User: A tyrosine is the only aromatic residue at this site on the 2Fe-2S ferredoxin-type domain of Arabidopsis thaliana aldehyde oxidase 4. What suits the surface around it?

The target sequence is: DDLVFAVNGEKFEVLSVNPSTTLLEFLRSNTCFKSVKLSCGEGGCGACIVILSKYDPVLDQVEEYSINSCLTLLCSLNGCSITTSDGL

The starting minibinder, 68 residues long, is: GKKLKQGIALPIFDKNGNIKELEVLSEDITEETLNYYKEEQSKFFDNDPKKKKQFEEMADKMIELVKQ

Modelled complex:
């Protein structure tokens, strides 16, 4: 029941993720990717925006989305890759 | 494929309250649309008040962010 995903090319495995934990909370507290900044989760500056890379098995290709890390639950990211401004 | 979609990623739940899939909404992202999402998905937690509260708090945060 591992959660496995990547951030800026670095693999993370999380064994027991709280279902309410957001991607932003993870990025701010568990990594050195602190350039993803949003003051208190207000979302007003767009600094919580990250790129989600998700494999689409129907199209057999990776789709990329610009998503709000403060609105994305960490537990939903299994098999996905996240790119922050630090990884650009 | 290479056109980046701007959006909000929304977890979609199954009848057991587990995440079934992740849906990215890229258009019609409004307070009304998110309230509809909140009401429809919260029904999957009617038997678990703690998870229902957690889900609704997350949804309310999304609604506040869309209003900006």
């Amino acid at each position: 029941d591992d959660l496995v995903f990547a951030v800026n090319g670095e693999k993370f495995e999380v064994l027991s993720v709280n279902p309410s934990t957001t991607l932003l909370e993870f990025l701010r507290s568990n990594t050195c990717f602190k350039s993803v900044k949003l003051s208190c989760g207000e979302g007003g500056c767009g600094a919580c925006i990250v790129i989600l890379s998700k494999y689409d098995p129907v199209l057999d290709q990776v789709e990329e989305y610009s998503i709000n890390s403060c609105l994305t639950l960490l537990c939903s990211l299994n098999g996905c890759s996240i790119t922050t401004s630090d990884g650009l | 494929g290479k056109k980046l979609k701007q959006g909000i990623a929304l977890p979609i739940f199954d009848k057991n309250g587990n995440i079934k899939e992740l849906e990215v909404l890229s258009e019609d992202i409004t307070e009304e649309t998110l309230n509809y999402y909140k009401e429809e998905q919260s029904k999957f937690f009617d038997n678990d008040p703690k998870k229902k509260k957690q889900f609704e708090e997350m949804a309310d945060k999304m609604i506040e962010l869309v209003k900006q």

Expert: Comparing variants can suggest an answer. Every complex here is a model, and every outcome is predicted from it rather than measured. The starting design has no reliable placement on the target.

User: In which direction do Q6E and L22T together push binding?

Expert: Slightly upward, by prediction. The binder gains a negative charge in a loop and a small polar side chain on its second strand. Its placement remains uncertain, so contacts cannot explain the gain. Both substitutions are kept.

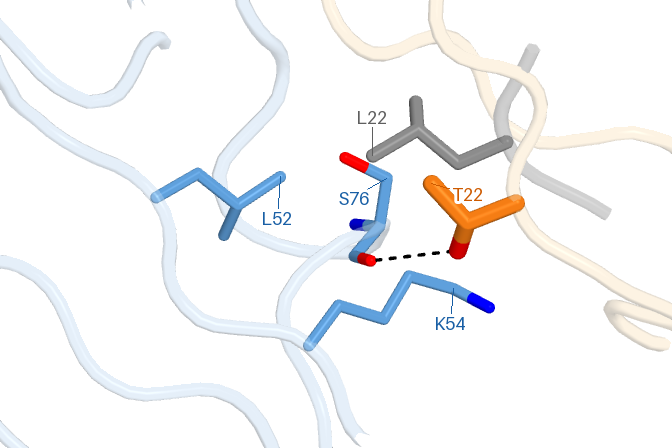
L22T is shown with target L52, K54 and S76, with the old side chain gray, the new one orange and target residues blue. These views use one predicted model apiece and draw its polar contacts as dashes; the text follows the consensus of the predictions, so the two can differ.

User: Would a variant with L4N and V24M outcompete the best design so far?

Expert: No, it is predicted to lose. Loop position 4 turns polar, and strand position 24 trades a branched side chain for a longer, flexible one. With neither design settling on the target, the cause stays open.

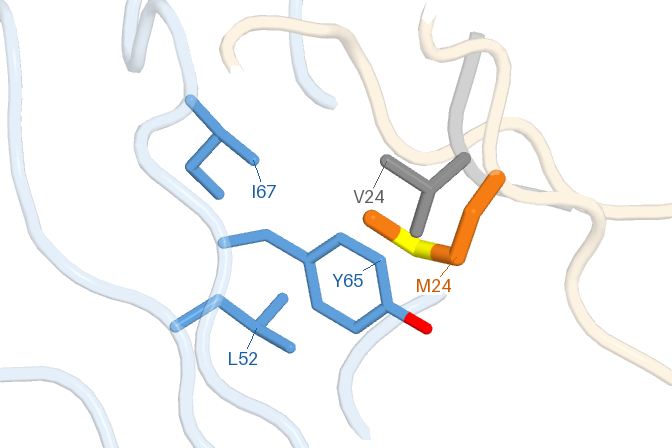
V24M is shown with target L52, Y65 and I67.

User: If the binder carried L4M and T22L, would its binding get stronger?

Expert: No, it is expected to weaken. Methionine keeps position 4 hydrophobic, while leucine undoes the earlier substitution at 22. There are still no dependable contacts to interpret, and both are dropped.

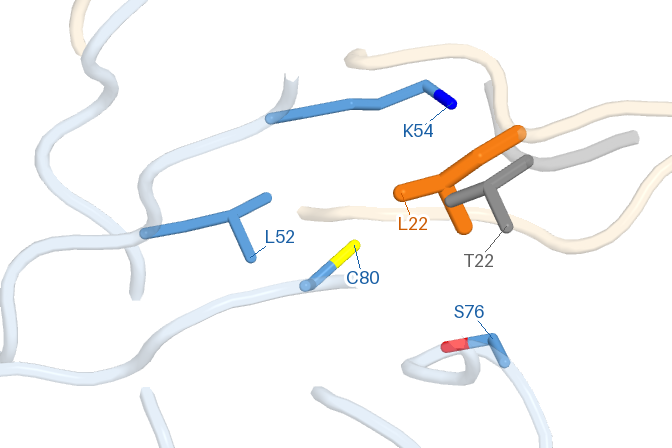
T22L is shown with target L52, K54, S76 and C80.

User: Tell me whether L4I, K51L and L65Y leave binding better or worse.

Expert: Far better in the prediction, and the binder now takes a definite position. Its I4 rests against target I51, E64, Y65 and S66, a strand surface that includes the site's tyrosine. On the binder's second helix, L51 meets target P19, and the binder's own Y65 lies against target G43 and L71.

Replacing a charged lysine with leucine plausibly suits the nonpolar proline ring, and tyrosine offers a broad face to cover glycine and leucine. No single substitution can take the credit, and all three carry forward.

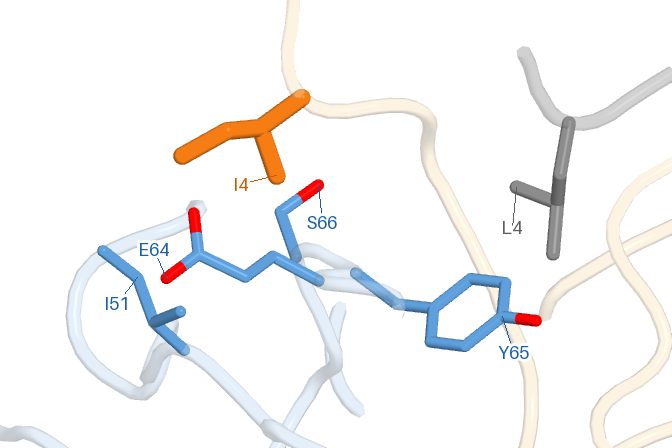
L4I is shown with target I51, E64, Y65 and S66, with the old binder laid onto the new pose.

User: If we swap in A9I and I19V, does the binder hold on any differently?

Expert: Yes, its modelled hold is far better. On the binder's first strand, A9 only grazes target L52, T72 and S76, whereas I9 sits against L52, K54, S76 and L77. The larger hydrophobic side chain probably fills space that alanine leaves empty, though it is not tested alone. In the loop, V19 keeps the contact I19 has with target C75. Binder T22 also shifts its hydrogen bond from the target's S76 backbone to K54. Both substitutions stay.

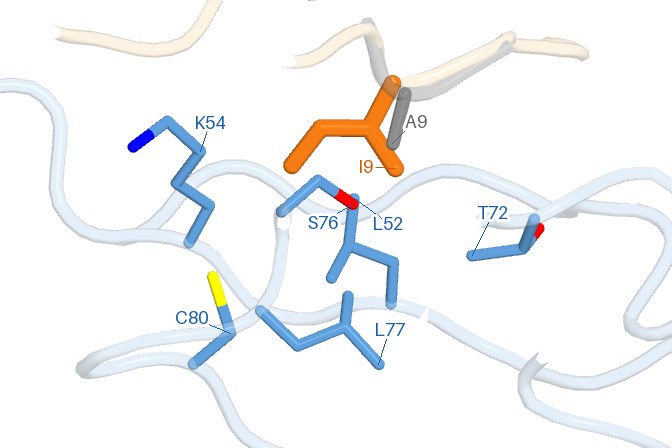
A9I is shown with target L52, K54, T72, S76, L77 and C80.

User: Which way do I4L and T22I move binding?

Expert: Downward, as computed, so neither is kept. Binder L4 touches the same target residues as I4. I22 lies against target K54 and S76 but lacks the hydroxyl that hydrogen-bonds to K54, and binder I9 loses its K54 contact too. The missing bond may explain the decline, although leucine's different branching could contribute.

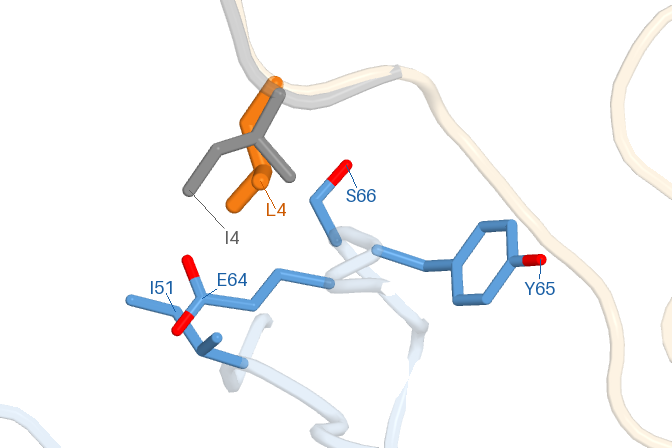
I4L is shown with target I51, E64, Y65 and S66.

User: Would the V19I and T22L variant beat the best design so far?

Expert: No, it is predicted to lose badly, and it no longer has a reliable placement. Leucine cannot make the bond from binder T22 to target K54. Since I19 is compatible with a well-placed earlier design, position 22 is the likelier cause.

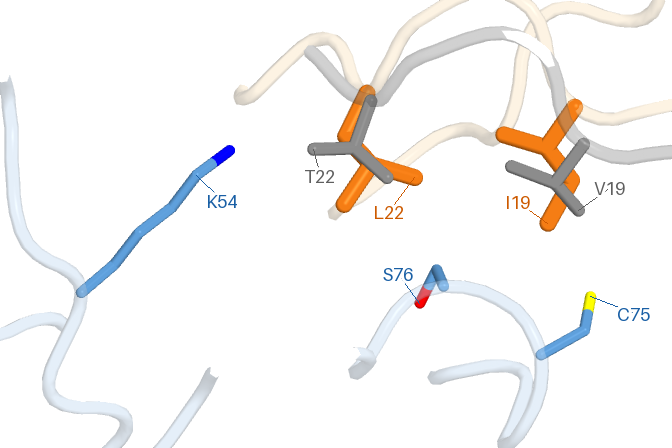
T22L and V19I are shown with target K54, C75 and S76.

User: With E6T and T22Y, would binding get stronger?

Expert: No, predicted binding weakens greatly, and the binder's position becomes uncertain. Its E6 only brushes target Y65 and S66, while T22 bonds to K54 and touches S76. Tyrosine has a hydroxyl too, but at the end of a bulky ring, probably too far out to stand in for threonine. Both are discarded.

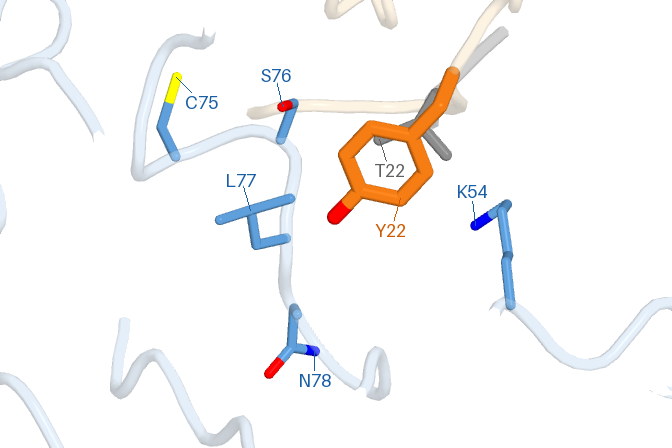
T22Y is shown with target K54, C75, S76, L77 and N78.

User: Do K5L and Q54H leave binding better or worse?

Expert: Slightly better, the models suggest. Binder L5 loses lysine's contact with target Y65 but keeps the backbone hydrogen bond to S66, which needs no particular side chain. On the second helix, H54 still touches target S20, without glutamine's hydrogen bond. These contacts do not explain the small gain. This variant becomes the best design so far.

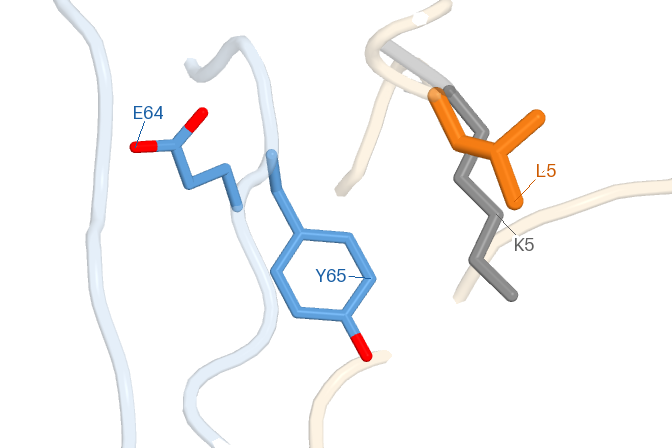
K5L is shown with target E64 and Y65.

User: If we bring in L5K and E57K, does the hold change?

Expert: Yes, the binder is expected to lose some hold. Its K5 regains target Y65, while I4 loses target E64. Helix position 57 has no lasting target contact with either side chain. Both substitutions add positive charge, but the contacts give no clear cause, and neither is retained.

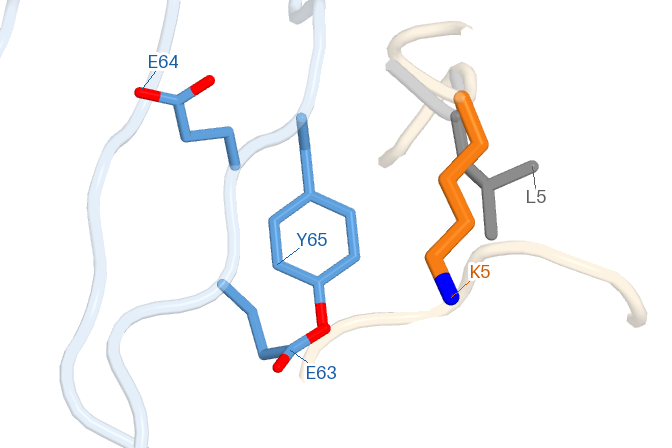
L5K is shown with target E63, E64 and Y65.

User: In which direction do I4Y and T22I push binding?

Expert: Sharply downward, by prediction. Binder Y4 meets the same target residues as I4, while I22 again forfeits the bond to target K54. Binder I9 gains target I67 but loses S76 and L77, and V24 loses target K54. The fall is larger than with I4L and T22I, hinting that a ring at position 4 disturbs the fit, although the underlying design also differs.

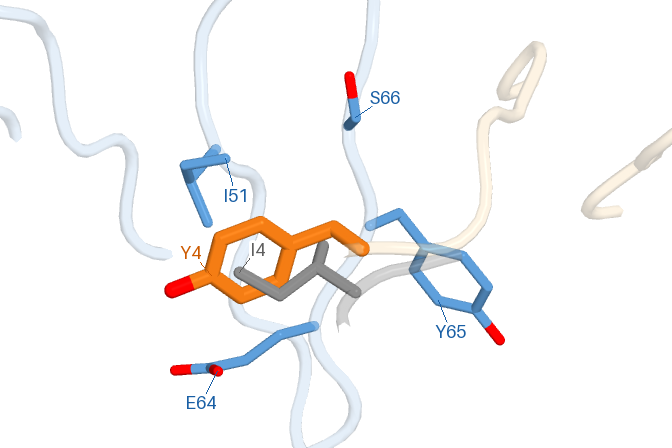
I4Y is shown with target I51, E64, Y65 and S66.

User: Would a binder with E6N, V24F and Y65N outcompete the best design so far?

Expert: No, it is predicted to fall far behind, with no trustworthy placement. Asparagine removes the ring that covers target G43 and L71, and phenylalanine may crowd the spot where binder V24 meets target K54 and Y65. Binder E6 has only a glancing contact with target S66 to lose. The three effects cannot be separated.

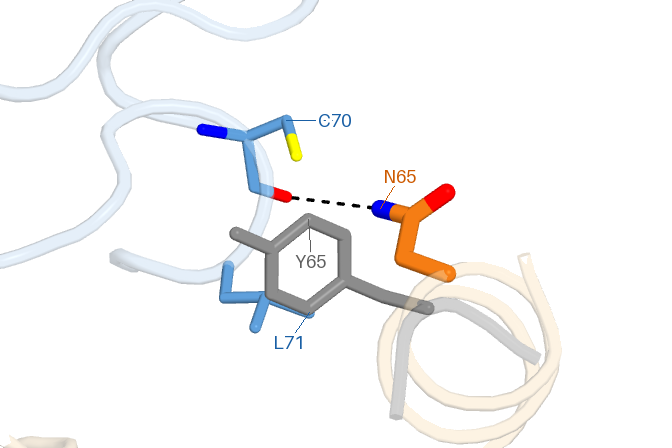
Binder Y65N is shown with target C70 and L71, with the old binder laid onto the new pose.

User: If the binder carried S26F and L51N, would it bind more strongly?

Expert: No, it would probably weaken, though this prediction is less certain. Loop position 26 touches target Y65 either way. Binder N51 trades leucine's contacts with target P19 and S20 for a hydrogen bond to S20, which may not repay the lost nonpolar contact. The best design so far stands.

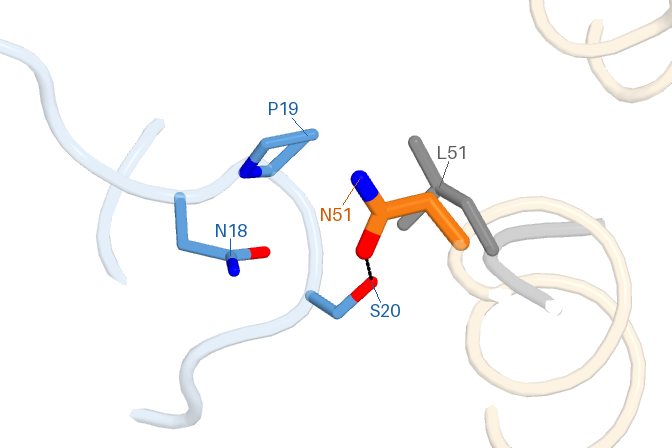
L51N is shown with target N18, P19 and S20.

User: Tell me whether binding is better or worse with V19M and V24Y.

Expert: Far worse, as modelled. Binder M19 reaches target S76 as well as C75. Y24 keeps target Y65 and leaves K54, picking up I67 and a hydrogen bond to the S66 backbone. The whole binder shifts, however, and its I4 gives up target I51, E64 and Y65 for C45 and N68. The added bulk seems to win local contacts at the expense of the overall fit.

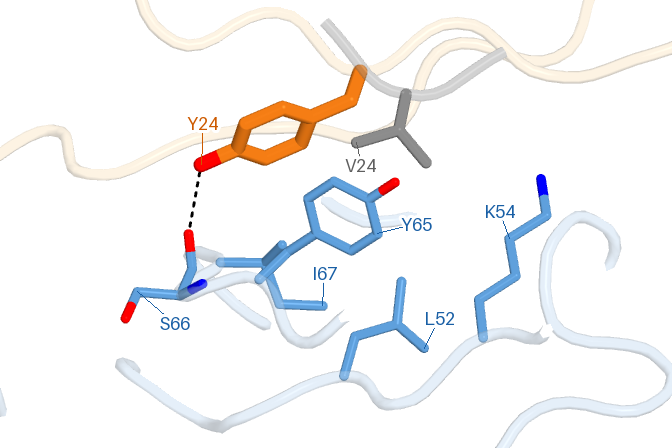
V24Y is shown with target L52, K54, Y65, S66 and I67.

User: If we swap in I4L, E6Q and Y65L, does the binder hold on differently?

Expert: Yes, its predicted hold loosens. Binder L4 keeps target I51 and Y65 but loses E64 and S66, and Q6 only skims S66 and N68. Binder L65 retains target L71 but no longer reaches G43. Thinner coverage at both patches is a plausible reason, and the variant is set aside.

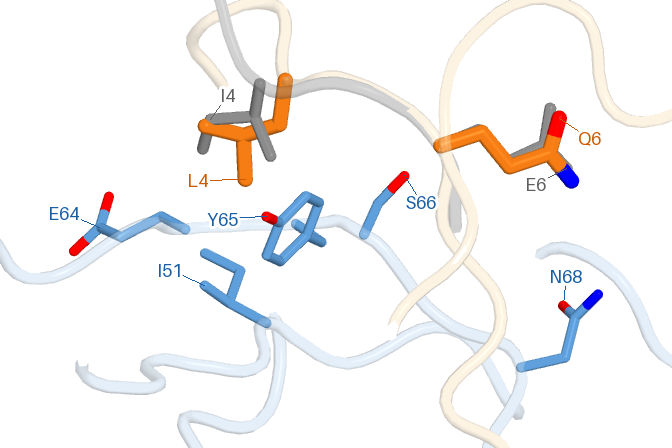
I4L and E6Q are shown with target I51, E64, Y65, S66 and N68.

User: Which way do H54Q and M62L push binding?

Expert: Slightly downward in the prediction. Binder Q54 restores the hydrogen bond to target S20, L62 touches target L71 as methionine does, and K61 gains a salt bridge to target E42. Meanwhile, binder I4 loses target I51, and F13 loses target C75. Polar pairs must compete with water, so they may be worth less than the lost hydrophobic contacts.

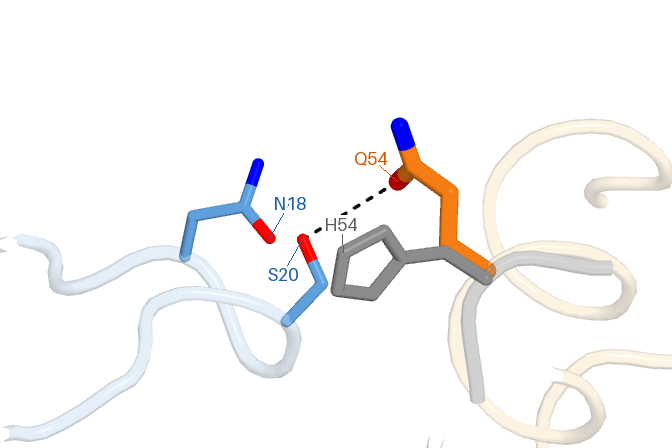
H54Q is shown with target N18 and S20.

User: Which design comes out best overall?

Expert: The one carrying L4I, K5L, Q6E, A9I, I19V, L22T, K51L, Q54H and L65Y. It is predicted to bind far better than the start, with a confidently modelled interface.

Its sequence is: GKKILEGIILPIFDKNGNVKETEVLSEDITEETLNYYKEEQSKFFDNDPKLKKHFEEMADKMIEYVKQ

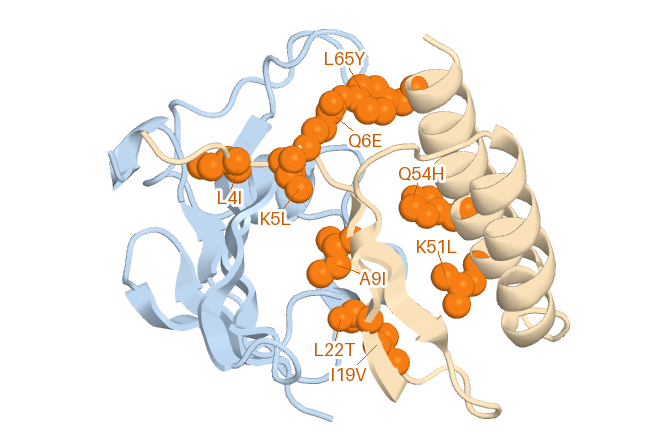
The whole final complex is shown with the target pale blue, the binder pale orange and side chains that differ from the start as orange spheres.

User: So what does this target want from a binder?

Expert: The predictions favor closely fitted hydrophobic side chains around a few hydrogen bonds, though each preference is inferred from substitutions made in groups. Along the target strand bearing Y65, they favor isoleucine at binder position 4, with the backbones of binder L5 and G7 bonded to target S66. Around target K54 and S76, they favor isoleucine at 9, a small hydrogen-bonding threonine at 22 and a compact valine at 24. Binder P11, F13 and V19 cover target C75.

On the binder's second helix, the models favor leucine at 51 against target P19 and tyrosine at 65 over target G43 and L71, with binder M58 and M62 also covering L71.

They disfavor replacing binder T22 with hydrophobic or bulky residues, putting aromatic rings at 4 or 24, removing the ring at 65 and, less certainly, making 51 polar. An extra hydrogen bond is not expected to help here when it costs established hydrophobic contact.